Biochemist: Which surface of the target, a YceI family protein from Thermonema, does this nanobody cover?

Structural biologist: A patch where strands, helical residues and loops meet, mixing hydrophobic side chains with charged ones. The nanobody reaches it mainly through CDR2 and CDR3. Every structure and binding effect we discuss is computed, not measured.

Biochemist: The target sequence is: MKPLFKKYGLYCLLLCLPAWAWAQPGWKVEDYSIHFKIKNAGFYVDGTLNDLEASIAFDPATLKGKIEASVGVATINTDNRTRDKHLLSADYFDAARFPRIYMKSYDFKRAKSGNYIGYFYLTIKDVTRQVTVPFKFDGKTFDGYLEINRRDFGVGDKSWILSDMVKVFIRVNVSRLKN

The starting nanobody is: QVQLVESGGGSVQAGGSLRLSCAASGNISSFEAVGWFRQAPGKEREGVAALVRSRGSTYYADSVKGRFTVSLDNAKNTVYLQMNSLKPEDTALYYCAAFPDAFFMSEKSRSGFSYWGQGTQVTVSA

Backbone model:
């Protein structure tokens, strides 16, 4: 056992290099919109999130890549200044402790429609969940949609007039990074 | 700045009726939503009935649908809860609440964005 381990010890270190050395196409964010809707007392409240920080590597032909993004919680805008401040409190987003929402891809597949499905880790506050994001990509625009349950992340309590379900619409206009 | 005072609580036998009143000292019409919550001993507070003023729409917990009716008398600045076919499970301390923004109306509402009365006891005996 020990002689074999000594013989292959250097081999194991050399073999620890990632087999994946190929660069995936990178995409620069030119413009974006992150819009959400939640039903309150029978009507949708619209909101936006901004201060996007993103690294986008995605090959639509091979389905290989990595998309990592975050937004600033303090940028939340529901067109109501008092509401927006209250949403930053510990009962909702707790922005003093958790200033950013994160999404990180872990897989991509082609949808039956010929569009794509992204699989992401979504982190809100101290909670991370796996989410499925159907999206379109035409070489210029990523256009994605997801539904999340705010209570899974501790964003507000049970309410009988505010929906648990949040519809999220993500549009990102991009250009190909050179080289 | 707005004070809410509940009245009309009491003891009643199962199958009976009570009407709760919530008198407001300020302009209740300035709130988007008003409603009733209850808390039984050893249980969490829960929503019972609400009225959203902008639409005149009403909402009821499943446990009280068809038995309870919420209403508002703007002239008297008073919110009512008519409770019919009362059950022992309805025994609780009942609170009136007013919300400037209905968005934050929740079963575990906290101070800072809502106005609450001190509560009125309803006891339903078997």

Numbering runs sequentially along each chain, without an antibody scheme. Taking the start as the baseline, and letting any better design replace it, what does F104W in CDR3 do?

Structural biologist: Predicted affinity is lower. Tryptophan touches the target's R83, H86, L87 and Y92, just as phenylalanine does, but the binder's neighboring F103 loses the target's I38. The larger ring may crowd its neighbor.

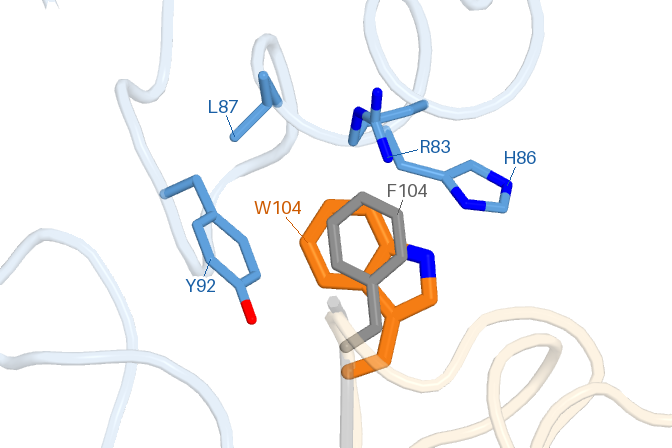
F104W beside target residues R83, H86, L87 and Y92, with the old side chain gray, the new one orange and the target's residues blue. Here and below, any dashes link polar atoms that lie close in one sampled model; the discussion ignores those that don't recur across predictions.

Biochemist: And F104V?

Structural biologist: Predicted affinity is much lower, and the nanobody has no reliable placement on the target. Valine is probably too short to fill the space the ring occupies, though there are no trustworthy new contacts to check.

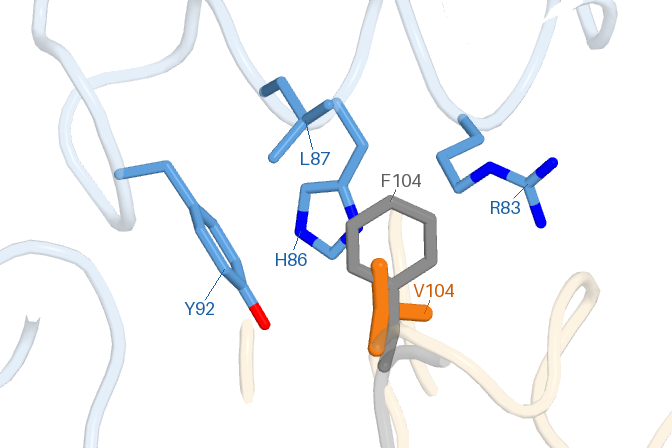
F104V with target residues R83, H86, L87 and Y92.

Biochemist: What about R55I, in CDR2?

Structural biologist: This design has higher predicted affinity and becomes the baseline. Arginine rests against the target's F43, while isoleucine reaches both F43 and A41. A branched hydrocarbon plausibly suits that nonpolar pair better than a charged side chain. In CDR3, the binder's S106 also gains contact with the target's D157, and its E107 forms a salt bridge with the target's K158.

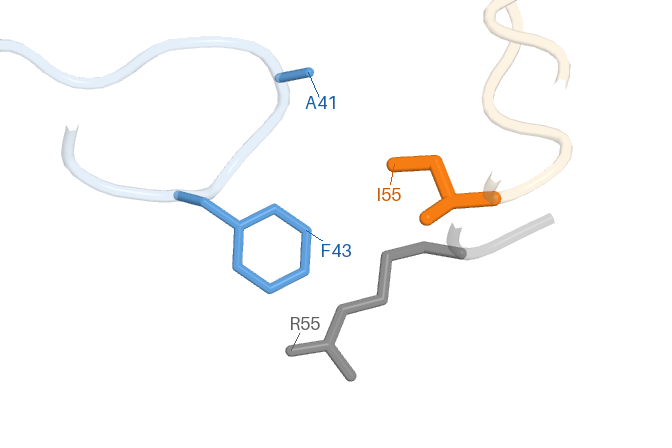
R55I with target residues A41 and F43.

Biochemist: How does S54R+S57K+M105Y compare with that baseline?

Structural biologist: Predicted affinity is higher again, so all three substitutions carry forward. CDR2 positions 54 and 57 make no consistent target contact before or after. In CDR3, M105 touches the target's I161 and makes a backbone hydrogen bond to S159. Tyrosine gives up that bond but lies against both W160 and I161, a reasonable setting for an aromatic ring.

Elsewhere, the binder's V52 gains the target's A41, its A61 gains W160, and its S106 now hydrogen-bonds to D157, while its E107 loses most of its contact with K158. Tyrosine is a tempting explanation, but no substitution is isolated here.

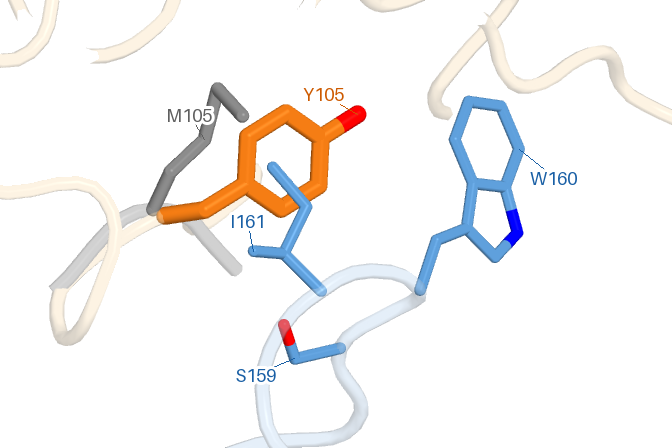
M105Y with target residues S159, W160 and I161.

Biochemist: What happens with A33L, in CDR1?

Structural biologist: Predicted affinity drops much lower. Alanine only grazes the target's I161, and leucine presses against it, but the binder's V52 loses I161 and its F113 loses the target's Y92. The added bulk may disturb how the loops sit together.

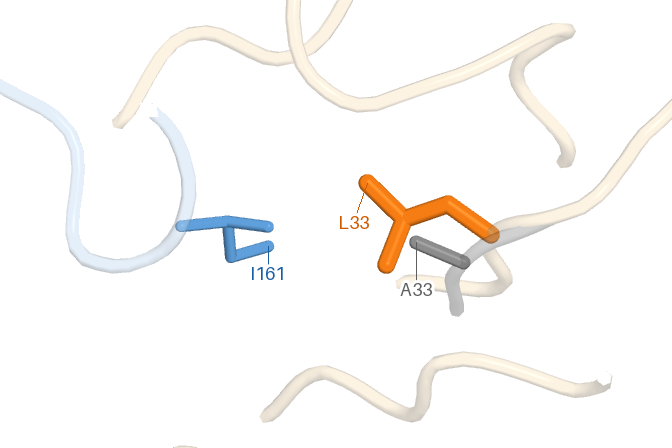
A33L with target residue I161.

Biochemist: And A50M, in CDR2?

Structural biologist: It also gives much lower predicted affinity. Either side chain touches the target's W160. With methionine, the binder's A61 loses W160, its F113 trades the target's Y92 for T82, and its R54 picks up the target's F43. I infer that there is little spare room beside the tryptophan, so a longer side chain shifts the interface.

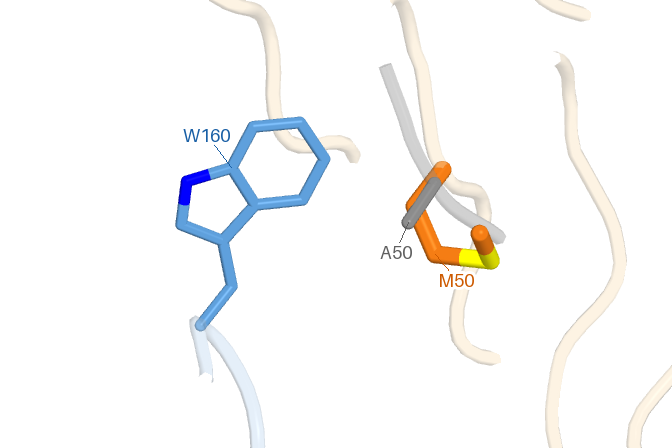
A50M with target residue W160.

Biochemist: How does F104Y+Y105I+E107R fare?

Structural biologist: Predicted affinity is far lower, and no dependable binding arrangement emerges. The design adds a hydroxyl to the ring beside the target's L87 and Y92, removes the ring against W160 and I161, and puts a positive charge near K158. Any of these could contribute, and we cannot separate them.

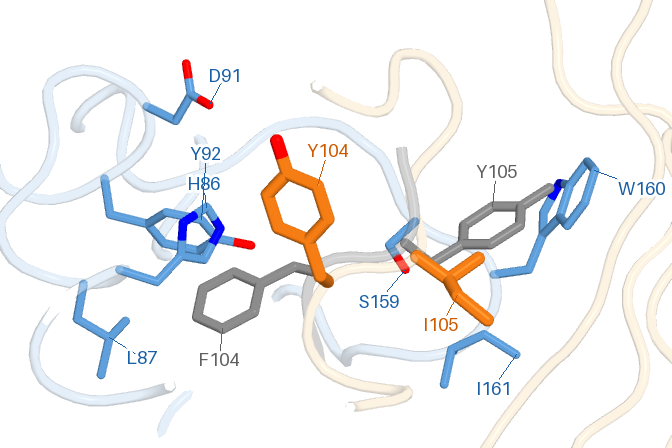
F104Y and Y105I with target residues H86, L87, D91, Y92, S159, W160 and I161.

Biochemist: What about D101T+F103Y+S106A, all in CDR3?

Structural biologist: Much lower predicted affinity, again without a credible bound structure. In the baseline, D101 forms a salt bridge with the target's R83, and S106 hydrogen-bonds to D157. F103 nestles among the target's I38, N40, V45, R83, L87 and L162. Threonine lacks the charge, alanine lacks the hydroxyl, and tyrosine brings a polar group to a largely hydrophobic site. Which matters most is unresolved.

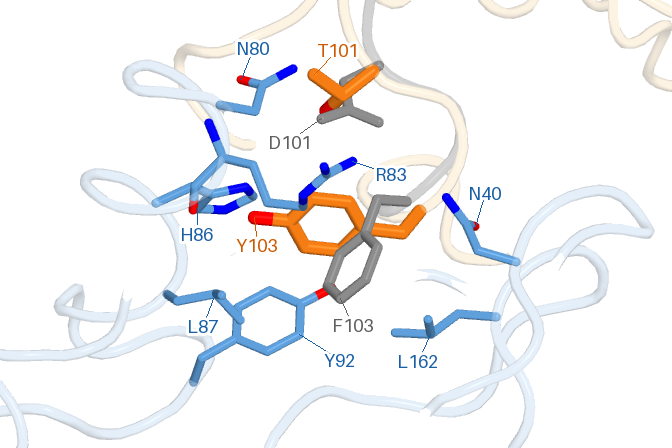
F103Y and D101T with target residues N40, N80, R83, H86, L87, Y92 and L162.

Biochemist: What does F104H do?

Structural biologist: It leaves predicted affinity much lower. Histidine keeps the target's R83 and H86, even hydrogen-bonding to H86, but lets go of L87 and Y92. The binder's F103 gains Y92 while its F113 loses it. Together with tryptophan and valine, this suggests that the site needs both the size and the nonpolar character of phenylalanine.

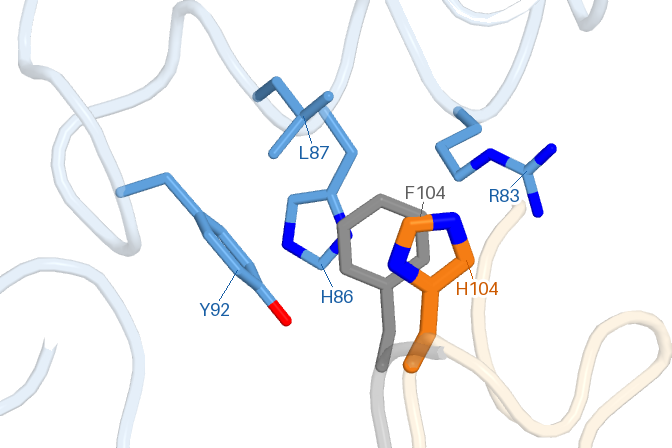
F104H with target residues R83, H86, L87 and Y92.

Biochemist: And F113R, toward the end of CDR3?

Structural biologist: Predicted affinity is about the same, so the baseline stands. Phenylalanine touches the target's H86 and Y92. Arginine keeps H86 and exchanges Y92 for a hydrogen bond to S89 and a salt bridge with D91. The polar gains may simply offset the lost ring contact.

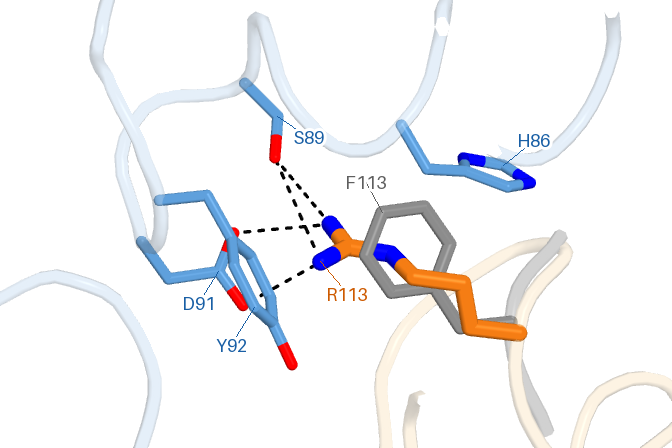
F113R with target residues H86, S89, D91 and Y92.

Biochemist: How about F113Y?

Structural biologist: There is no clear change in predicted affinity, and phenylalanine stays. Tyrosine retains the target's H86 and Y92 and adds a hydrogen bond to S89. Such a bond may bring little when water could satisfy the same groups.

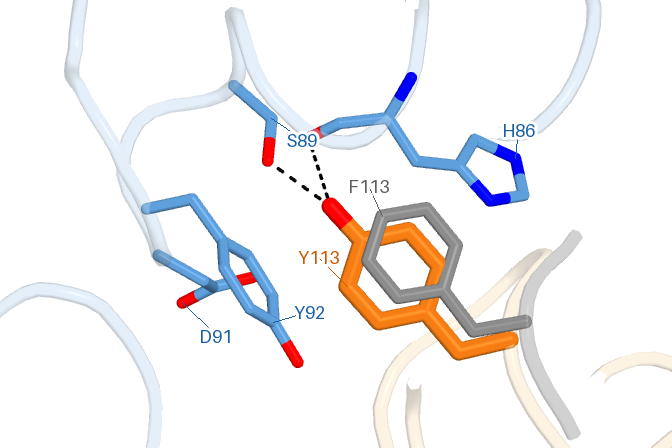
F113Y with target residues H86, S89, D91 and Y92.

Biochemist: And F113L?

Structural biologist: Predicted affinity is essentially unchanged, as is the baseline. Leucine keeps the target's H86 but loses Y92, and the binder's F103 gains a backbone hydrogen bond to the target's N40. Position 113 appears tolerant. Losing its Y92 contact is therefore unlikely, by itself, to explain the drops in other designs.

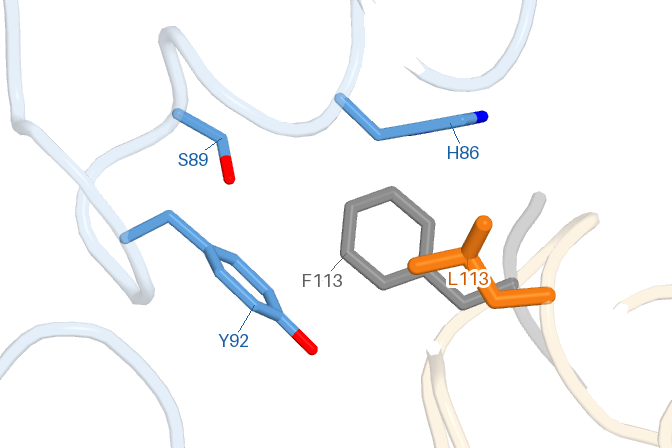
F113L with target residues H86, S89 and Y92.

Biochemist: What does F103L do?

Structural biologist: Here predicted affinity is lower. Leucine keeps the target's R83 and L162 and makes a backbone hydrogen bond to N40, but no longer fits snugly against I38, N40, V45 or L87. The binder also loses the S106 bond to the target's D157 and the F113 contact with Y92. Hydrophobicity alone seems insufficient without the ring's reach.

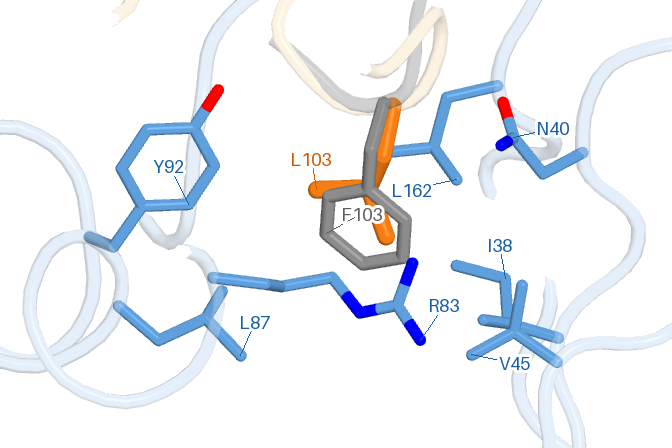
F103L with target residues I38, N40, V45, R83, L87, Y92 and L162.

Biochemist: How does D101M+Y105L+K108R come out?

Structural biologist: With lower predicted affinity. Methionine touches the target's T82 and R83 but cannot keep aspartate's salt bridge. Leucine retains I161 and restores the backbone bond to S159, yet loses W160. Arginine forms a salt bridge with the target's D157, which K108 only brushes.

The binder's I55 gains the target's A41, while its V52, A61 and F103 lose A41, W160 and I38 respectively. The losses apparently outweigh the gains, but no single substitution can be blamed.

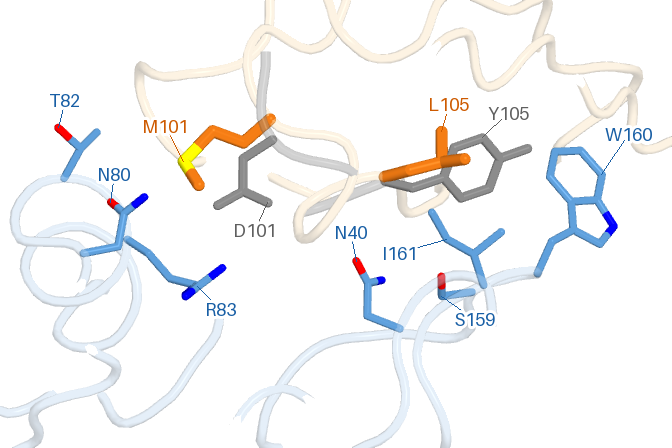
Y105L and D101M with target residues N40, N80, T82, R83, S159, W160 and I161.

Biochemist: What about V52I+Y105M+E107Y?

Structural biologist: Predicted affinity falls far lower. Isoleucine touches the target's A41 and I161, as valine does. Methionine keeps I161 and regains the S159 backbone bond but loses W160, and Y107 leans on K158 more than glutamate does. The binder's A61, S106 and F113 lose their links to the target's W160, D157 and Y92 respectively. Weaker coverage of W160 may contribute, though the substitutions are confounded.

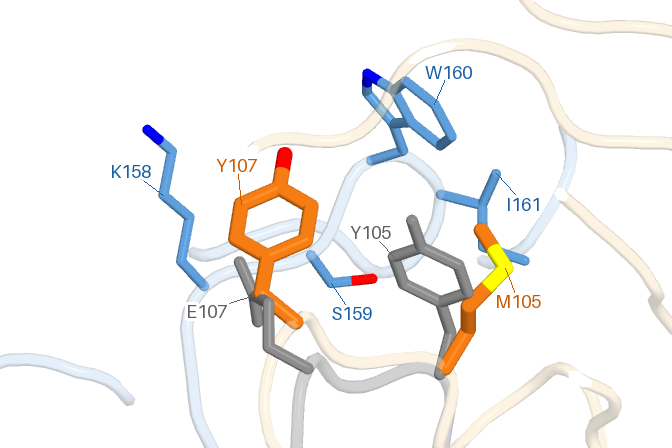
Y105M and E107Y with target residues K158, S159, W160 and I161.

Biochemist: And E32D, in CDR1?

Structural biologist: Predicted affinity is higher, making this the baseline. Neither acidic side chain holds a lasting contact with the target, and the only gain is the binder's I55 touching the target's A41. The contacts do not really explain the improvement.

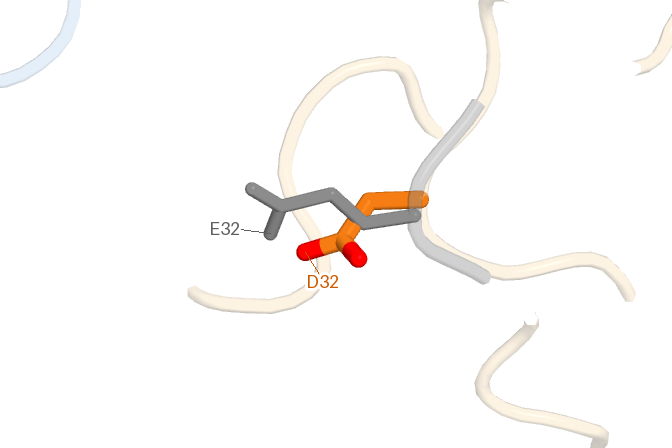
E32D, with no target residue close enough to be drawn.

Biochemist: Which design is best overall?

Structural biologist: That one, carrying E32D+S54R+R55I+S57K+M105Y. Its predicted affinity is much higher than the start's, and its interface is modelled with confidence.

Its sequence is: QVQLVESGGGSVQAGGSLRLSCAASGNISSFDAVGWFRQAPGKEREGVAALVRRIGKTYYADSVKGRFTVSLDNAKNTVYLQMNSLKPEDTALYYCAAFPDAFFYSEKSRSGFSYWGQGTQVTVSA

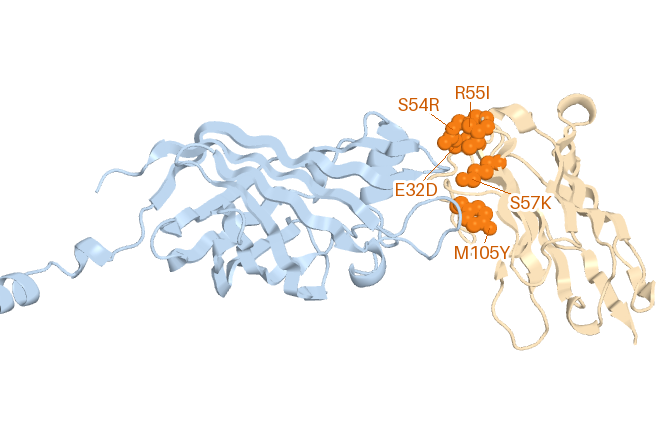
The whole final complex, with the target pale blue, the binder pale orange and the side chains that differ from the start as orange spheres.

Biochemist: So what does this target want from a binder?

Structural biologist: The predictions favor phenylalanines at binder positions 103 and 104. The first reaches the target's I38, V45, L87 and L162, and the second lies against R83, H86, L87 and Y92. They also favor a nonpolar side chain such as isoleucine at 55, against the target's A41 and F43. The target's W160 and I161 are covered by the binder's A50, V52, Y59, A61, A102 and Y105, although the case for tyrosine at 105 rests on combined substitutions.

The best design also matches charges. Its D101 pairs with the target's R83, its K108 with D157, and its R110 with D91 and D157, while its S106 hydrogen-bonds to D157. None of those positions is tested alone. Aspartate is favored over glutamate at 32 for unclear reasons, and 113 accepts aromatic, aliphatic or basic side chains.

The predictions argue against bulk at 33 and 50, against shrinking either central phenylalanine, and against a larger or more polar ring at 104. An added hydrogen bond or salt bridge is not worth pursuing at the expense of that hydrophobic fit.